The target was a MarR family transcriptional regulator from Megasphaera. Its binding site was largely helical, with nonpolar side chains interspersed among polar and charged ones.

Target sequence: MNYLHAGHDFGIINMRSQAYITEACQPWNLSYSEYVALMNLYDLDGCSQSELCKEMKADKALVARSLKTLEEKGYVCRRQKDGDRRFKFIYLTPKARGIQGELEGLLETWITYLVEGFEEAKRDEMFAMMHAVAERASNVSMSDVKNEGEMKR

Starting minibinder, 65 residues: MKLSEEKLVAIIKEQLKKNGISEDDENYDFYISQYVKMFGGSDDPQDVIDEIELGFSFFDLFLKR

In silico complex, binder last:
Amino acid sequence: MNYLHAGHDFGIINMRSQAYITEACQPWNLSYSEYVALMNLYDLDGCSQSELCKEMKADKALVARSLKTLEEKGYVCRRQKDGDRRFKFIYLTPKARGIQGELEGLLETWITYLVEGFEEAKRDEMFAMMHAVAERASNVSMSDVKNEGEMKR
Amino acid sequence: MKLSEEKLVAIIKEQLKKNGISEDDENYDFYISQYVKMFGGSDDPQDVIDEIELGFSFFDLFLKR
């Protein structure tokens, strides 16, 4: 197994997934970032922008622009809490709720396509292993890794 | 208004570099072609930058089962 291909494989999967979502969302006039925001809001209806940024792992400016365009398109609205104009909470509109199943279906269709041909137990095992790798990567220090990557000199 | 393909490609190359994908990557030209297809016709360089960056987080955002 050539371990150098693992990094390339992740890159391909990420980029192709973004391309798929971007194209598939055209019927609803949604960008990729707007899709990501809505998908998170379906679980976080009524959250603050700060909470949404954390869940999206995205820059505040990107999130603010996405929320502005989503509001203009009628997918979200923002309300102040108790007259505090500095904090706004983000709520899904009926328009956004009306397409929730379709947007969730896009992701399900894509993932099902990617893992087609694997038995269910094997798919579960693969996702569990991917999660374990991601957890290890999230907790790594550079001192743990630096000597493995520097063979030349 | 509309970014030229040349300018769009320059933005894409910078984002690939930022995300650790070198010109020696066997998939380098493939990444460029796909991003050109995805963002052709864009008129805001910052939107392209931000969308590419968000795309590199796909697994973190969606594959939590």

All structures and shifts in binding were computed predictions, and none was checked by experiment. In the starting model, binder helix 2 lay against the target around M15, while helix 3 reached target residues including F10, V36, L62, L107 and M130.

## Step 1: N27S

Binder N27, in a loop, rested against target I12. With N27S included, the binder was predicted to track the starting design closely. Serine hydrogen-bonded to target H8 and binder Q34 to target R16, while binder M38 left target T22. These gains and losses may have cancelled, and the change was not kept.

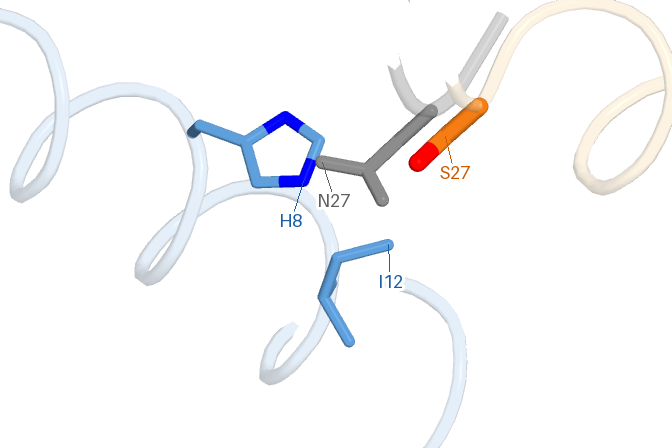
N27S is shown near target H8 and I12, with the old side chain gray, the new one orange and target residues blue. Throughout, dashed lines are the polar contacts of just the one model drawn; some don't hold up in repeat predictions, and the text doesn't count them.

## Step 2: F59K

Binder F59, in helix 3, lay against target F10, I13 and M130 and made a backbone hydrogen bond to target N14. With F59K, the binder was expected to bind less tightly, and phenylalanine stayed. The variant could not be placed reliably, but a charged amine probably suited this nonpolar patch poorly.

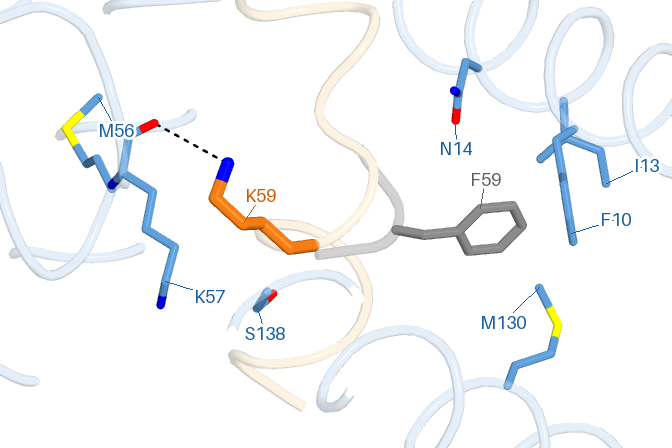
F59K is shown with target residues including F10, I13, N14 and M130.

## Step 3: F56M

Binder F56, in helix 3, only grazed target N14. With F56M in place, the modelled binder appeared to match the running best, which was retained. Methionine was equally peripheral, suggesting that neither side chain contributed much. Binder G55 gained a backbone hydrogen bond to target N14, while binder F58 lost contact with target N14, S17 and L107.

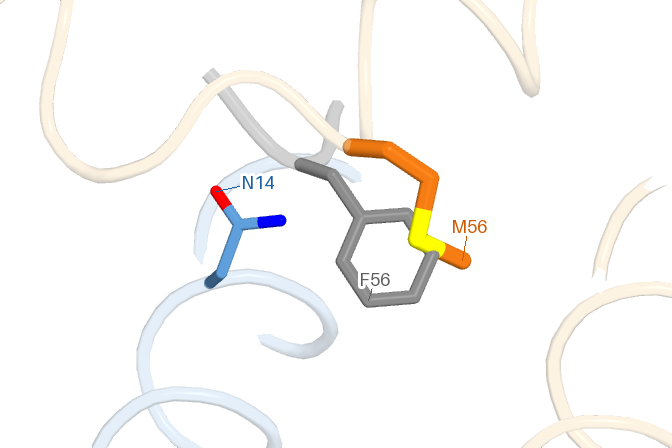
F56M is shown beside target N14.

## Step 4: G55S

Binder G55, in helix 3, lay just within reach of target N14, Q18 and Y32. When G55S was made, the binder was predicted to bind worse, and the change was dropped. No dependable bound structure emerged. Glycine may have allowed a close approach that even a small side chain obstructed.

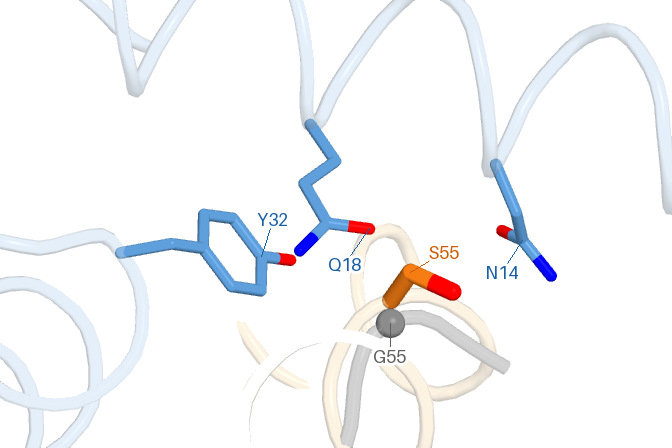
G55S is shown with target N14, Q18 and Y32.

## Step 5: F30L

Binder F30, in helix 2, contacted target I12, M15 and R16. Judged against the running best, F30L conferred improved predicted binding and was carried forward. Leucine touched only target M15, but neighbouring binder Y31 gained hydrogen bonds to the backbone of target G11 and I12. Removing the bulky ring may have let the tyrosine settle more favourably.

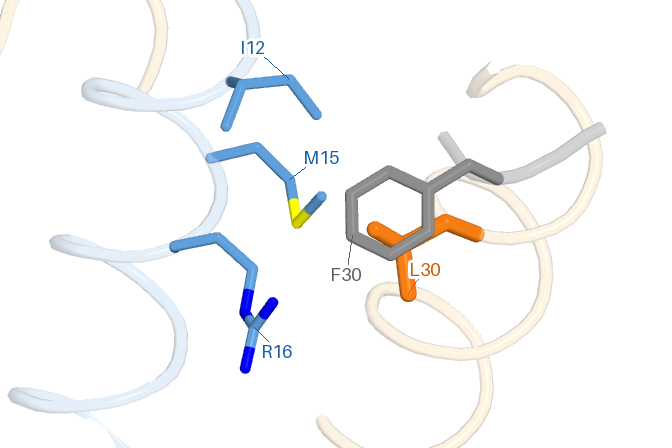
F30L is shown with target I12, M15 and R16.

## Step 6: G55S

Serine was tried again at binder G55, which still skirted target N14, Q18 and Y32 in the F30L design. Given G55S, the variant was expected to fall far short of the running best, and it was discarded. Its placement was again uncertain, consistent with a shortage of room at this position.

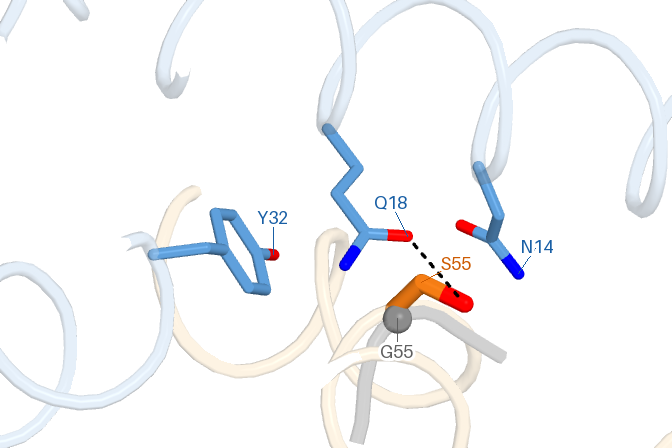
G55S is shown near target N14, Q18 and Y32.

## Step 7: G55N

The same glycine, in marginal contact with target N14, Q18 and Y32, was next changed to asparagine. As long as G55N was included, the binder was predicted to underperform the running best by a wide margin, so glycine remained. There was no trustworthy structure to inspect, but the amide's bulk plausibly outweighed any hydrogen bonds it could offer.

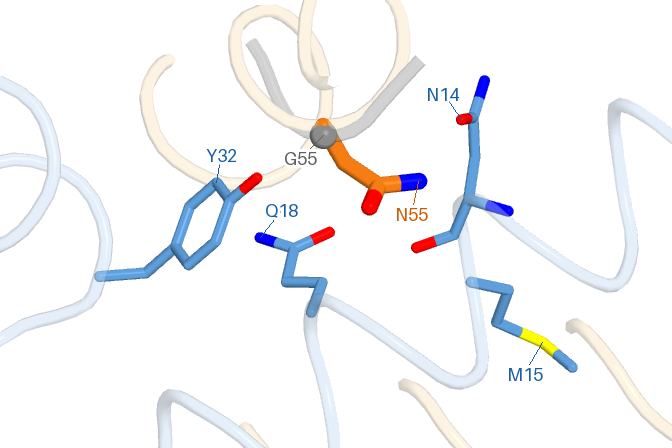
G55N is shown with target N14, M15, Q18 and Y32.

## Step 8: F39N

Binder F39, in helix 2, brushed target Q18. With F39N, the binder was expected to bind less tightly, and the change was not kept. Asparagine found no lasting target contact. Binder Y35 gained a hydrogen bond to target Q18, and binder E51 lost its packing against target S33. The phenylalanine may have mattered chiefly in supporting the binder's own fold.

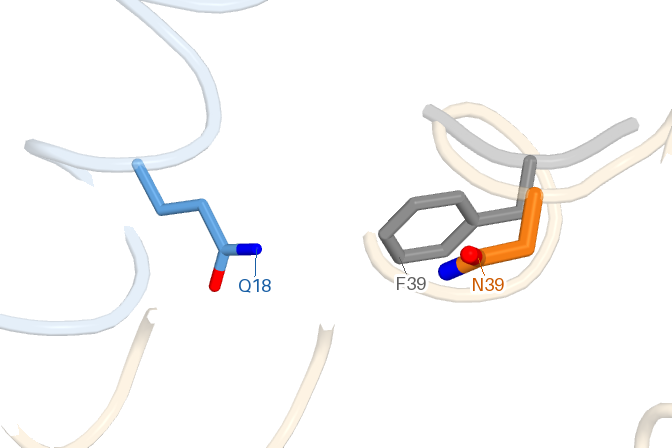
F39N is shown beside target Q18.

## Step 9: D60N

Binder D60, in helix 3, made only glancing contact with target K57. With D60N in place, the modelled binder appeared to underperform the running best, and aspartate stayed. Asparagine leaned on target M56 and hydrogen-bonded to its backbone, but losses elsewhere included the salt bridge from binder D47 to target R65. Removing a negative charge near the target lysine may also have cost some attraction.

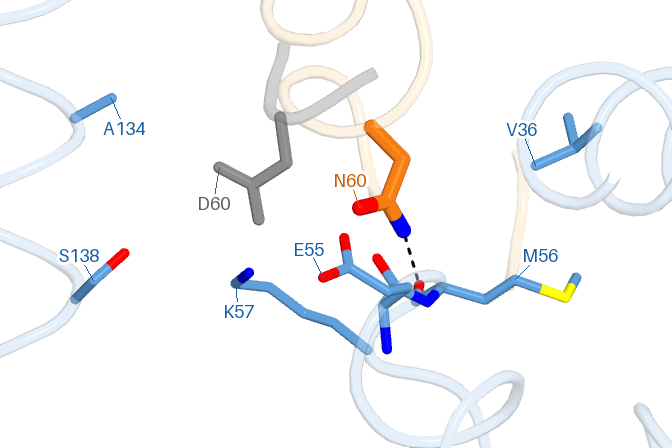
D60N is shown with target residues including E55, M56 and K57.

## Step 10: Q34D

Binder Q34, in helix 2, lay against target M15. When Q34D was made, the binder was predicted to bind about equally well, leaving the running best unchanged. Aspartate formed a salt bridge with target R16 and touched target A19. The gains were perhaps offset by losses nearby, where binder N27 left target I12, binder L30 left target M15, and binder Y31 lost its hydrogen bond to target G11.

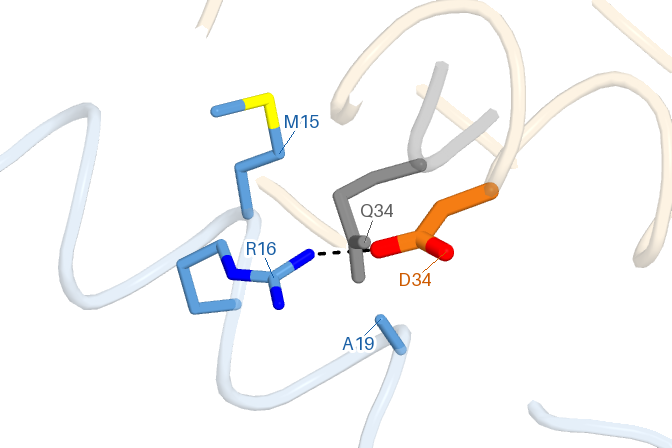
Q34D is shown with target M15, R16 and A19.

## Step 11: L61F

Binder L61, in helix 3, contacted only target V36. Judged against the running best, L61F improved the computed binding and was retained alongside F30L. The ring reached target Y35, V36, M39 and L107, probably filling a nonpolar hollow more completely than leucine had. Among other gains, binder D60 formed a salt bridge with target K57.

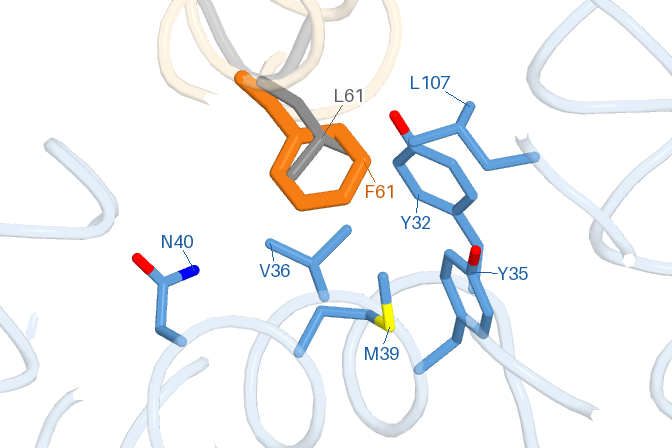
L61F is shown with target residues including Y35, V36, M39 and L107.

## Step 12: Q34E

Binder Q34 still rested on target M15. Given Q34E, the variant was expected to roughly equal the running best, and it was not adopted. Glutamate kept the same contact, suggesting that its similar shape served as well despite the added charge.

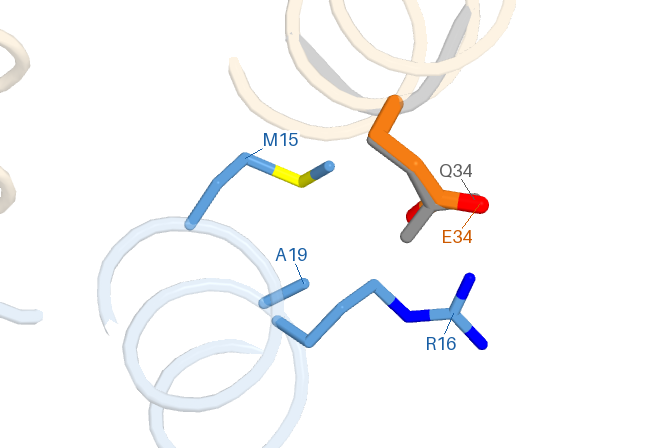
Q34E is shown with target M15, R16 and A19.

## Step 13: F59Y

Binder F59 sat among target F10, I13 and M130, its backbone bonded to target N14. As long as F59Y was included, the binder was predicted to underperform the running best, so the change was dropped. Tyrosine merely skimmed target N14 and A134. Its hydroxyl probably made the ring too long or too polar for the original patch.

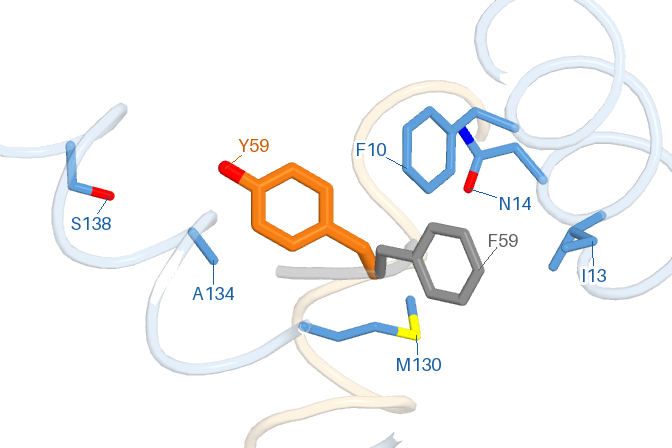
F59Y is shown with target residues including F10, I13, N14, M130 and A134.

## Step 14: Q34M

Binder Q34, against target M15, was changed to methionine. When Q34M was made, the binder was predicted to bind worse, and glutamine remained. Methionine contacted target M15 and A19, while binder N27, L30 and Y31 lost the same contacts as with Q34D. Here the new side chain offered no salt bridge, which may have left those losses insufficiently compensated.

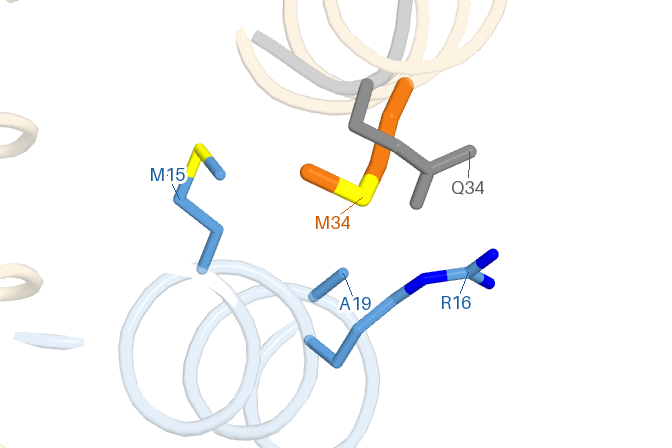
Q34M is shown with target M15, R16 and A19.

## Step 15: L54H

Binder L54, in helix 3, nestled among target Y32, S33, V36 and L62. Judged against the running best, L54H greatly diminished predicted binding and was discarded. The bound arrangement was uncertain, but a rigid, polar imidazole was probably a poor substitute for leucine in these mostly nonpolar surroundings.

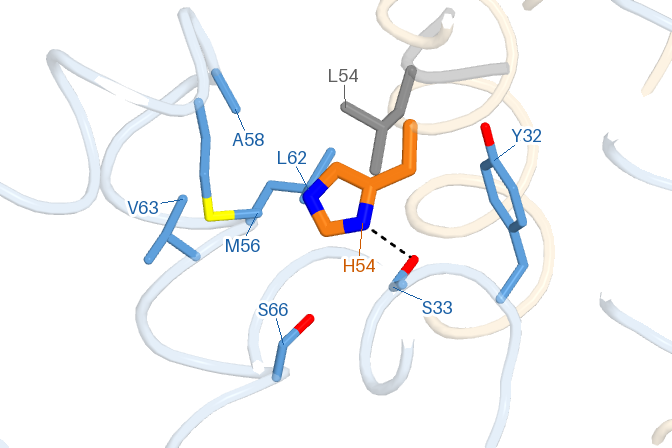
L54H is shown with target residues including Y32, S33 and L62.

## Step 16: F59L

Binder F59, still against target F10, I13 and M130, was changed to leucine. Given F59L, the variant was expected to surpass the running best, and the change joined F30L and L61F. Leucine contacted target F10, I13 and N14 and preserved the backbone hydrogen bond to N14. A smaller side chain that remained nonpolar may have fitted more comfortably.

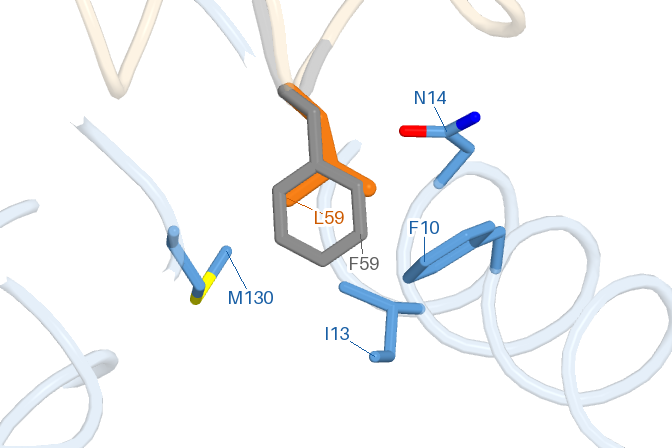
F59L is shown with target F10, I13, N14 and M130.

## Step 17: S57K

Binder S57, in helix 3, scarcely reached target N14. With S57K included, the binder was predicted to outbind the running best, and the change was carried forward. The new lysine hydrogen-bonded to the backbone of target K57. Its length probably gave access to a carbonyl beyond the reach of serine.

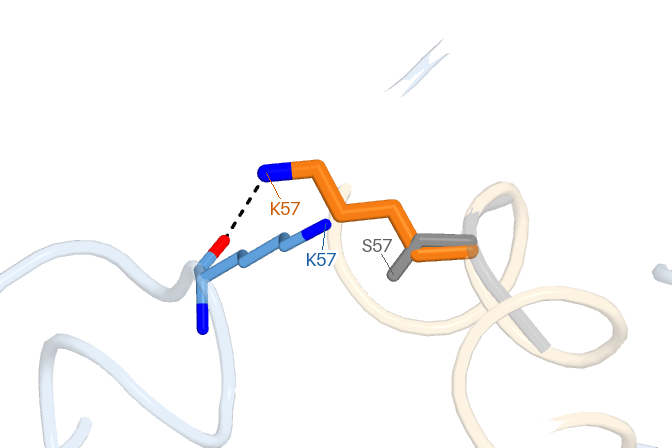
Binder change S57K is shown beside target K57.

## Step 18: L59H

Binder L59 now contacted target F10, I13, N14 and M130. With L59H, the binder was expected to bind far less tightly, and leucine stayed. Histidine lay against target V36 instead, and binder K57 lost its hydrogen bond to the target backbone. The shift suggested that the nonpolar patch did not accommodate a polar ring.

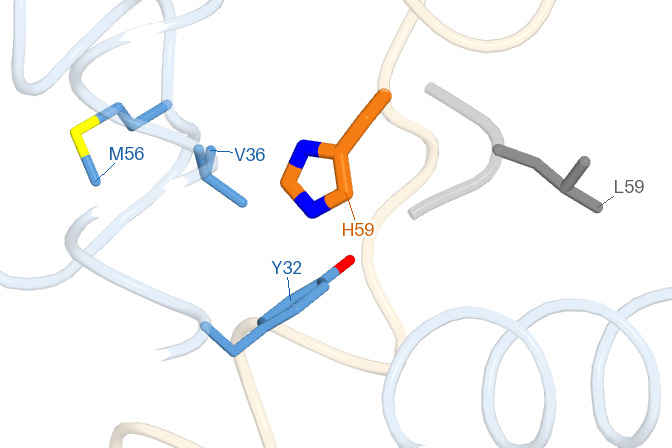
L59H is shown with target Y32, V36 and M56, the old binder being superimposed on the new pose.

## Final design

The best design overall combined F30L, S57K, F59L and L61F. It was predicted to bind far better than the start, and its interface was modelled with confidence.

Final sequence: MKLSEEKLVAIIKEQLKKNGISEDDENYDLYISQYVKMFGGSDDPQDVIDEIELGFKFLDFFLKR

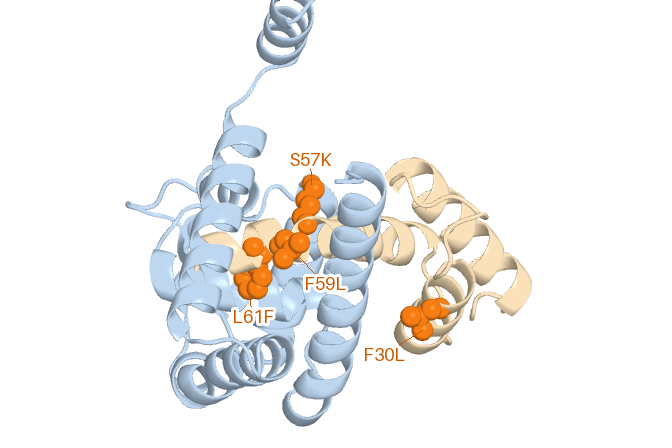
The final complex is shown with the target pale blue, the binder pale orange and side chains differing from the start as orange spheres.

## What the predictions favoured

Binder helix 3 carried most of the modelled interface. The predictions favoured leucine at 54 against target Y32, V36 and L62, leucine at 59 against target F10 and I13, and phenylalanine at 61 against target Y35, M39 and L107. They also favoured glycine at 55, lysine at 57 and aspartate at 60. Binder F58, F62 and L63 added nonpolar contacts, and binder D47, D50 and E51 polar ones, although none was varied.

On helix 2, leucine was preferred at 30, beside target M15, and phenylalanine at 39, while 34 accepted glutamine or an acidic residue. The predictions disfavoured histidine at 54, added bulk at 55, polar or charged groups at 59, asparagine at 39 or 60, and methionine at 34.